# Reshaping a minibinder interface on ComFB

The surface covered on ComFB, a competence protein from Bacillota, is mostly helical: a strip of valine, leucine, isoleucine and threonine side chains bordered by charged and polar groups. The binder is a helical miniprotein of 92 residues. All structures and binding effects here are computed, and none is measured.

Target sequence: MGLLNENITKEEQNEMILANTAEELVIMTVNEVISKIDMCSCDICKLNACAIALNKLEPHYVTTTRGKLLAKIITEKMNYHTEVLVEVTKALLAVKENPLH

Starting binder: GKLSKKEIRKLQKRKMKKFLNKLYDYAKEQDDPDLAKLVKNIMDLFDEINFKDEKDFKQMAKIIFLMLENVFRDDPEAQKEIKKMKRELLKN

This is the structural model for those sequences.
């Protein structure tokens, strides 16, 4: 029966998507960082911070699960993760000073 | 003598800034301009922050150290120095 079982891979081949991988990273980063800052953490403040940060970051659109994996390899340089963290922190501080609610 | 709360925050900010400059100089020596640029961005962010009190400083310092730990994730000696400074600045 060899080294690999191939009967599971069918589900993975049927994944066509349209996603900006920057969005997922920004949303995760806002949720992580907002808990460390003394500010309002309501959904309005979170979404405003996401929008501010995303408008300053280059988008990374992918159309397949394979493309999503390739985007992860590219971001393995890890500089992009820190760039996101810097821009998210700036966005949260801006929202803290001028909340829309 | 007695130091005011404002003087303590000034000393804390100066100590962090000196450390960030040390890391920036180190990053420039690594022949990696992206690394040095990222450390500079972190320094500029830190310079923009107006700390109201010691709690505010510690909250933002934790975020700055998270950034530095990510930037130098593959450099054990830098990680050692980052963690040492984190302990000094975040102790009671």
């Amino acid at each position: 029966m060899g080294l690999l079982n191939e009967n599971i891979t069918k589900e993975e081949q049927n994944e066509m998507i349209l996603a900006n991988t920057a969005e997922e990273l920004v949303i995760m980063t806002v949720n992580e960082v907002i808990s460390k800052i003394d500010m309002c953490s309501c959904d309005i403040c979170k979404l405003n911070a996401c929008a501010i940060a995303l408008n300053k970051l280059e988008p990374h659109y992918v159309t397949t699960t394979r493309g999503k994996l390739l985007a992860k390899i590219i971001t393995e340089k890890m500089n992009y993760h820190t760039e996101v963290l810097v821009e998210v922190t700036k966005a949260l501080l801006a929202v803290k000073e001028n909340p829309l609610h | 003598g007695k130091l005011s709360k404002k003087e303590i925050r000034k000393l804390q900010k100066r100590k962090m800034k000196k450390f960030l400059n040390k890391l920036y100089d180190y990053a420039k020596e690594q022949d990696d301009p992206d690394l040095a640029k990222l450390v500079k961005n972190i320094m500029d962010l830190f310079d923009e922050i107006n700390f109201k009190d010691e709690k505010d400083f510690k909250q933002m310092a934790k975020i700055i150290f998270l950034m530095l730990e990510n930037v130098f994730r593959d450099d054990p000696e830098a990680q050692k120095e980052i963690k040492k400074m984190k302990r000094e600045l975040l102790k009671n």

Target residues are always labelled as such; all others belong to the binder. Initially, helix 2 lays L38 and L45 along the stretch from target N79 to K90, while helix 3 sets M67 against target L85, V86 and T89, and I63 against target V33, K36 and I37. Each step modifies the parent, meaning the best design so far, and is compared with it.

## Step 1

With D34L+L38M+L45D+I63V, predicted affinity falls sharply. The variant cannot be placed reliably, so its contacts are unknown. In the parent, L45 rests against target T89 and K90; burying a carboxylate there may be costly, though three other changes accompany it.

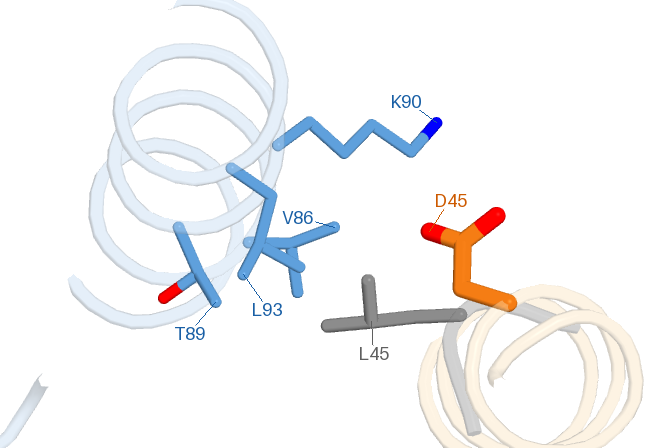
L45D overlaid on the parent's pose near target V86, T89, K90 and L93, with the old side chain gray, the new one orange and target residues blue. The close-ups each come from a single predicted structure, whose polar contacts are dashed; only those that persist from model to model count as bonds in the text.

## Step 2

N41R+V71A scores above the starting design and becomes the parent. On helix 2, an asparagine without a lasting contact becomes an arginine that forms a salt bridge with target E87. On helix 3, alanine still touches target T82 and adds a backbone hydrogen bond to it, perhaps because a smaller side chain allows a closer approach. The pair gains despite losing the bridge from D56 to target K96.

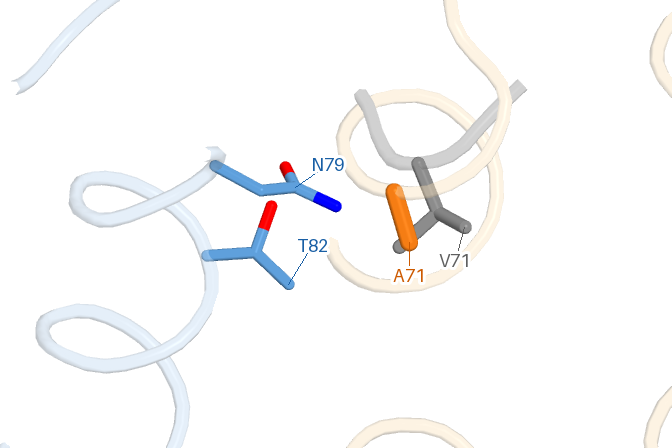
V71A beside target N79 and T82.

## Step 3

R41Y+R73S is predicted to destabilize the complex greatly. Tyrosine lies against target E83, V86 and E87, replacing the salt bridge to the last with a hydrogen bond. In the loop after helix 3, serine gives up R73's hydrogen bonds to target N79 and the target E76 backbone. Either loss could matter.

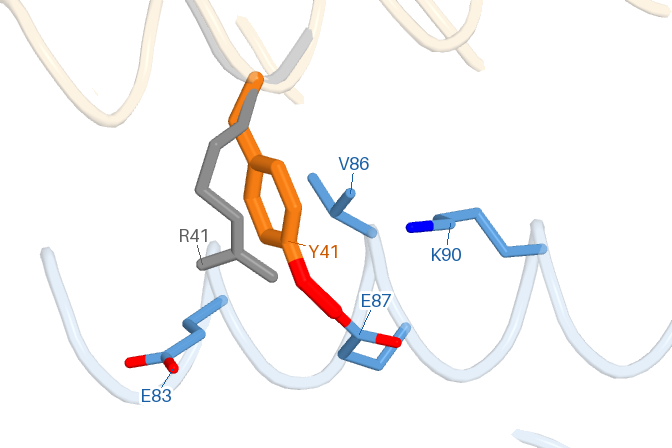
R41Y among target E83, V86, E87 and K90.

## Step 4

I49A+D56G+M60L+L66N leaves predicted affinity about level, and the parent stays. Leucine preserves position 60's contact with target L93, but A49 in the loop only grazes that residue, N66 hardly reaches target L85, and G56 has no stable partner. These contacts appear to tolerate thinning.

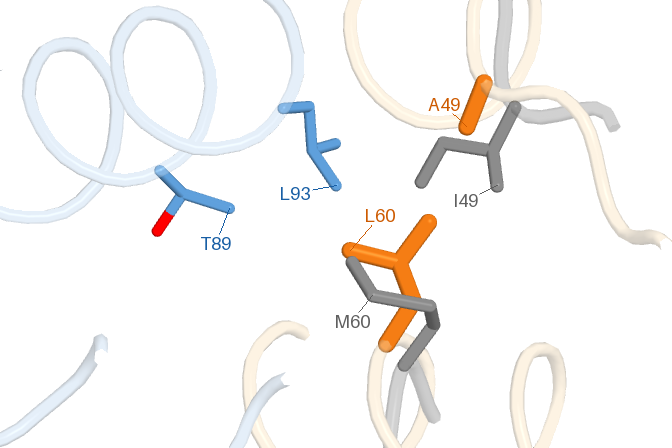
M60L and I49A near target T89 and L93.

## Step 5

R41E+I63L+N70I scores far below the parent. Reversing the charge at 41 removes the bridge to target E87, and isoleucine cannot reproduce N70's hydrogen bond to target H81. A71 and R73 each lose a hydrogen bond too. Since L63 still meets target K36 and I37, the polar losses seem the likelier cause.

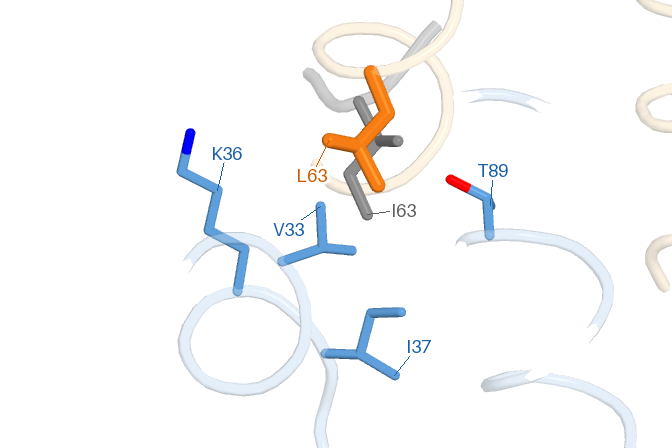
I63L against target V33, K36, I37 and T89.

## Step 6

Predicted affinity falls steeply with M67S+N70S, and no dependable binding arrangement emerges. The parent's M67 spans target L85, V86 and T89, while N70 bonds to target H81. Serine is probably too short and polar to cover methionine's patch, although the changes are not separated here.

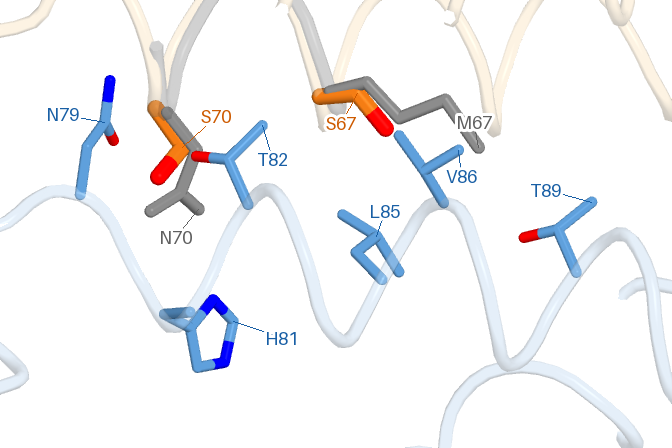
M67S and N70S overlaid on the parent's pose near target H81, T82, L85, V86 and T89.

## Step 7

R41F+D56A is expected to reduce affinity severely, leaving the binder's position uncertain. Phenylalanine cannot pair with target E87 as arginine does. D56 only brushes target K96 in the parent, so suspicion falls mainly on position 41.

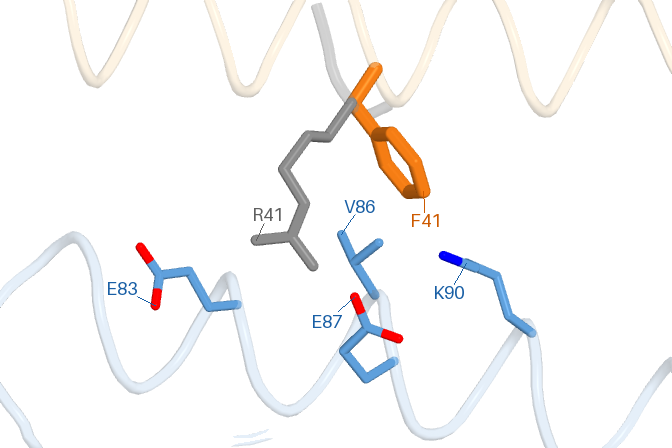
R41F near target E83, V86, E87 and K90.

## Step 8

R41Y+L45F+L66H scores below the parent. F45 spreads across target V86, T89, K90 and L93, and H66 adds a hydrogen bond to target E32. However, Y41 again forfeits the salt bridge, L38 leaves target E83, and I49 leaves target L93. The rings' new contacts apparently fail to repay those losses.

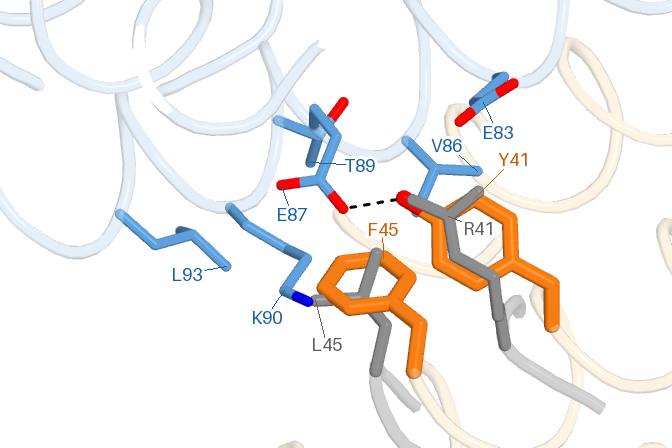
L45F and R41Y along target E83, V86, E87, T89, K90 and L93.

## Step 9

L38G+R41E+R73Y is predicted to destabilize the complex strongly. Glycine removes most of L38's cover over target N79, T82 and E83. E41 brings a negative charge close to target E83, which likely repels it, and Y73 exchanges two hydrogen bonds for a glancing touch on target K77.

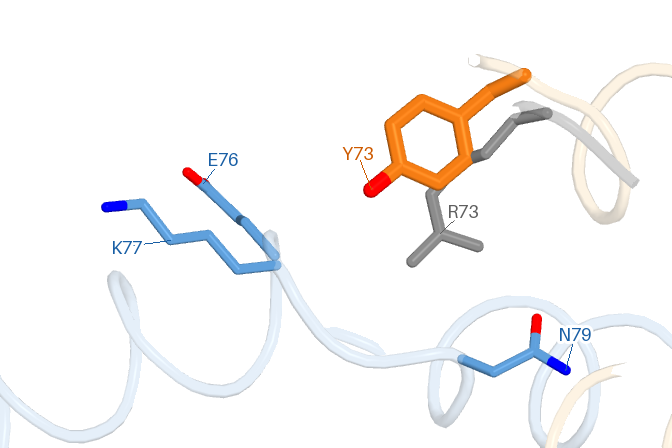
R73Y beside target E76, K77 and N79.

## Step 10

With L45K+A71Y, predicted affinity falls a long way, and the modelled complex is too uncertain to read. Lysine puts a charge where leucine lay against target T89 and K90, and tyrosine may crowd alanine's close fit at target T82.

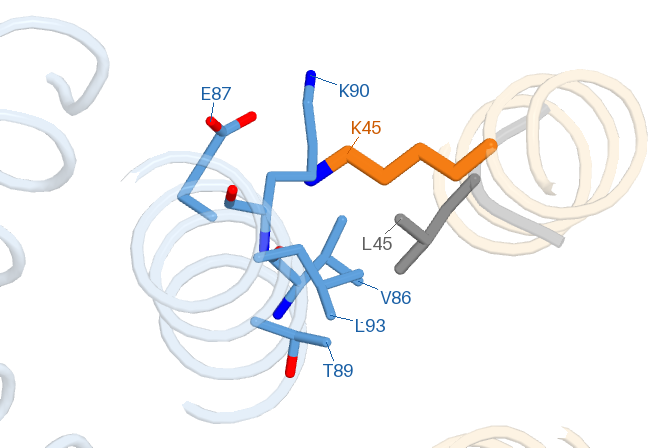
L45K overlaid on the parent's pose near target V86, T89, K90 and L93.

## Step 11

L35F+A71E is expected to reduce affinity greatly. F35 loses leucine's faint contact with target N79, while E71 still touches and hydrogen-bonds to target T82. New contacts appear at I42 and K55, but M67 leaves target T89 and R73 releases the target E76 backbone, suggesting an unfavorable shift in the binder's seating.

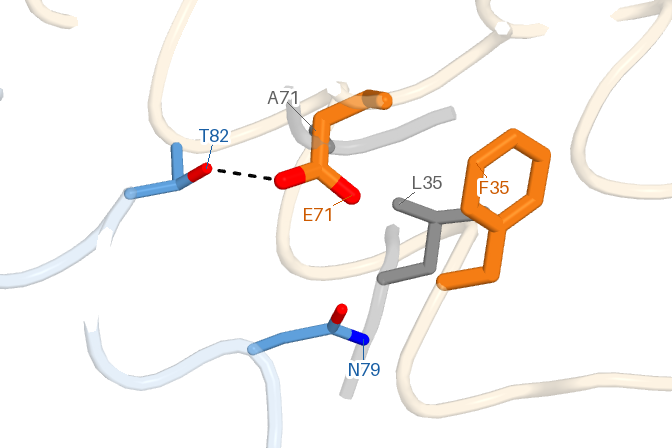
A71E and L35F near target N79 and T82.

## Step 12

R41N+A71Y scores far below the parent and yields no trustworthy placement. Position 41 reverts to the asparagine that initially lacked a partner, and a bulky ring again replaces alanine beside target T82. Both features gained in step 2 are probably undone.

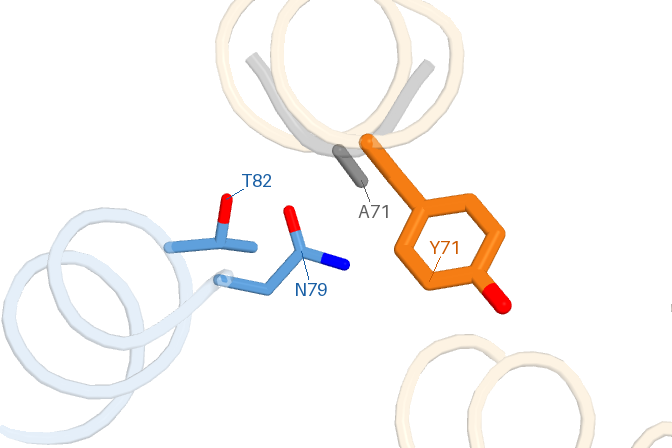
A71Y beside target N79 and T82.

## Step 13

With D56E+N70S+R73K, predicted affinity rises, and all three changes carry forward. Glutamate, one carbon longer than aspartate, restores the salt bridge from helix 3 to target K96. Serine moves position 70's hydrogen bond from target H81 to target T82, and K73 keeps the bond to the target E76 backbone. N70S is thus acceptable in this company, which points toward M67S as the problem in step 6.

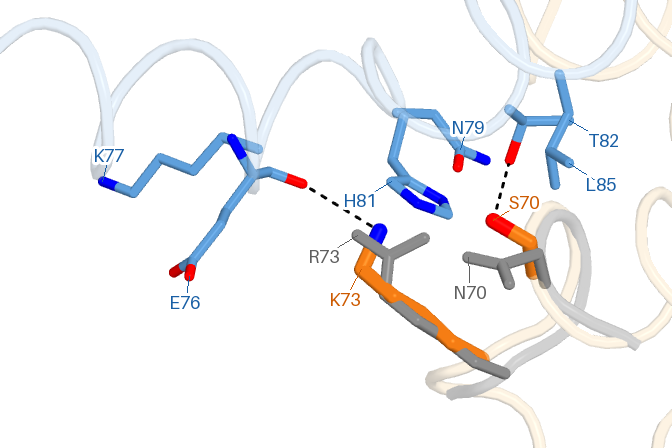
N70S and R73K near target E76, N79, H81 and T82.

## Step 14

L35K+L38N+K55R+L66M is predicted to stabilize the complex and becomes the parent. N38 hydrogen-bonds to target N79, including its backbone, while staying against target T82 and E83. On helix 3, the previously unengaged position 55 now bridges to target D38, and M66 firms up light contacts with target E32, K36 and L85. Position 35 remains marginal, and R41 switches its bridge from target E87 to target E83. No single change can be credited.

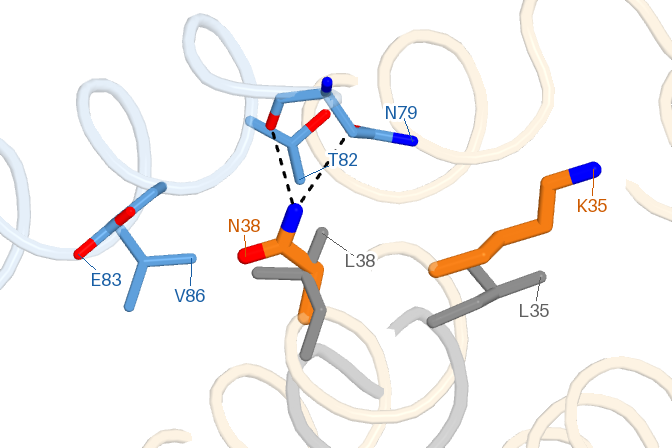
L38N and L35K near target N79, T82, E83 and V86.

## Step 15

N38L+I63M+A71I+K73R makes predicted affinity fall heavily, with no reliable model of the complex. Leucine cannot supply N38's side-chain hydrogen bonding to target N79. Still, L38 and R73 both served in earlier parents, so added bulk at 71 or altered packing at 63 may matter more.

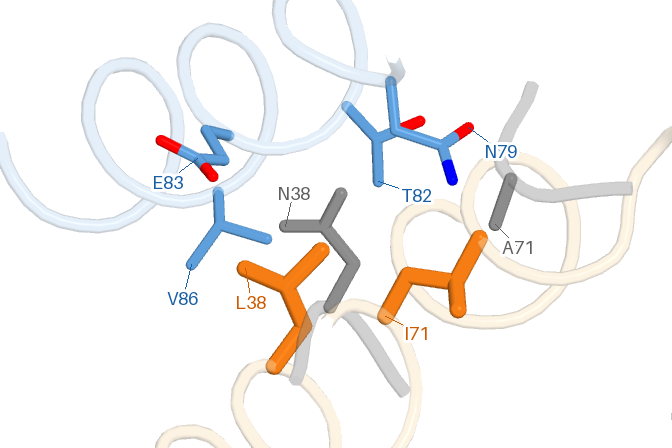
N38L and A71I near target N79, T82, E83 and V86.

## Step 16

M16L+I42V scores about even with the parent and is not kept. Position 16, on helix 1, makes no persistent target contact either way, and position 42 only skims target V86 after shortening. N38 loses one bond to target N79 and its contact with target E83, at no evident cost.

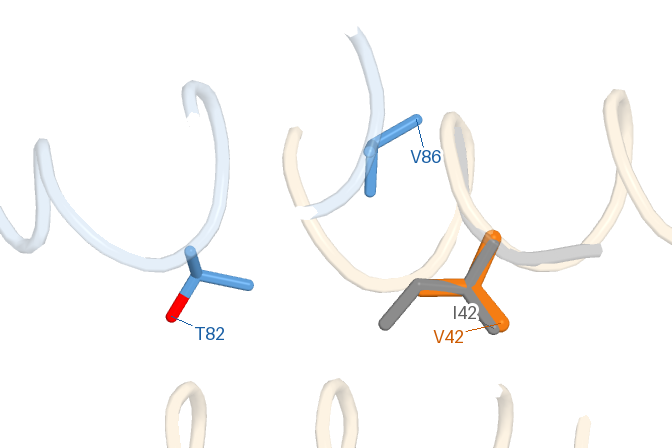
I42V near target T82 and V86.

## Step 17

K35A+R55N+M66Y is expected to reduce affinity sharply. Y66 retains methionine's contacts and adds a hydrogen bond to target E32, but N55 drops the bridge to target D38. A35 and D34 lose touch with the target, and N38 loosens as in step 16. Earlier parents managed without that bridge, so the contacts explain the size of the drop only partly.

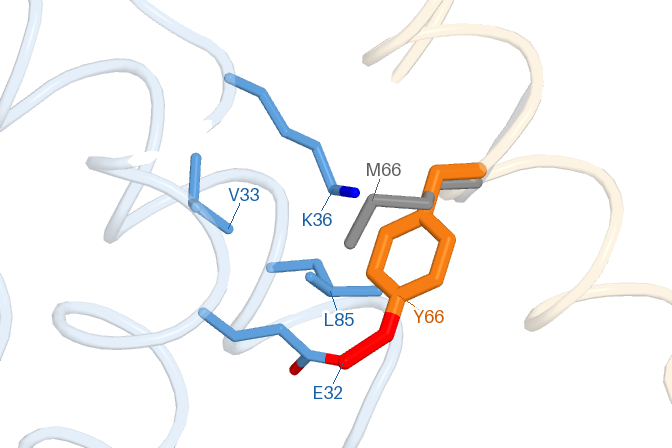
M66Y against target E32, V33, K36 and L85.

## Step 18

D34V+R41Y+I42F+A71L scores far below the parent, and its contacts cannot be assigned with confidence. In the parent, D34 rests on target M78 and I42 is peripheral. Losing the charge at 41 and enlarging 71 echo earlier setbacks, though neither is isolated.

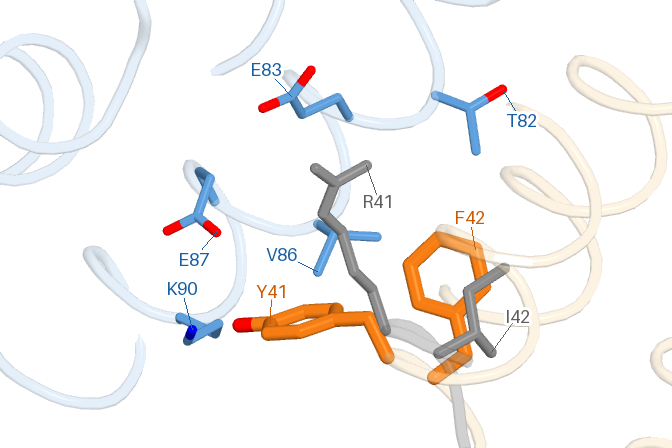
R41Y and I42F overlaid on the parent's pose near target T82, E83, V86 and E87.

## What the target favors

The best design comes from step 14 and scores far above the start. It carries L35K+L38N+N41R+K55R+D56E+L66M+N70S+V71A+R73K, and its interface is predicted with confidence.

Final binder: GKLSKKEIRKLQKRKMKKFLNKLYDYAKEQDDPDKAKNVKRIMDLFDEINFKDEREFKQMAKIIFMMLESAFKDDPEAQKEIKKMKRELLKN

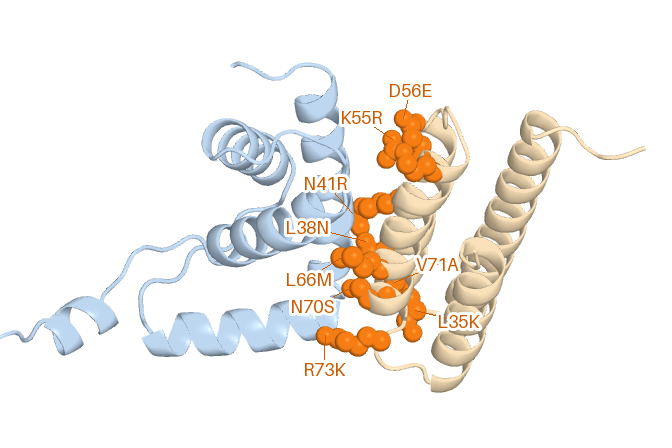
The final complex, with the target pale blue, the binder pale orange and side chains changed from the start as orange spheres.

The predictions favor a nonpolar center: L45 and M67 over target L85, V86, T89 and K90, flanked by I63 and M66 around target K36, and by the seemingly more tolerant I49 and M60 at target L93. Near target N79 and T82, they favor compact side chains and hydrogen bonding, supplied by N38, S70 and the backbone of A71. At the rim, they favor positive charges facing acids: R41 with target E83 or E87, R55 with target D38, and K73 with target E76.

They disfavor designs that replace R41, put a charge at 45, shrink M67 to serine or place a large residue at 71. Because every step combines changes, these preferences remain inferences about individual positions.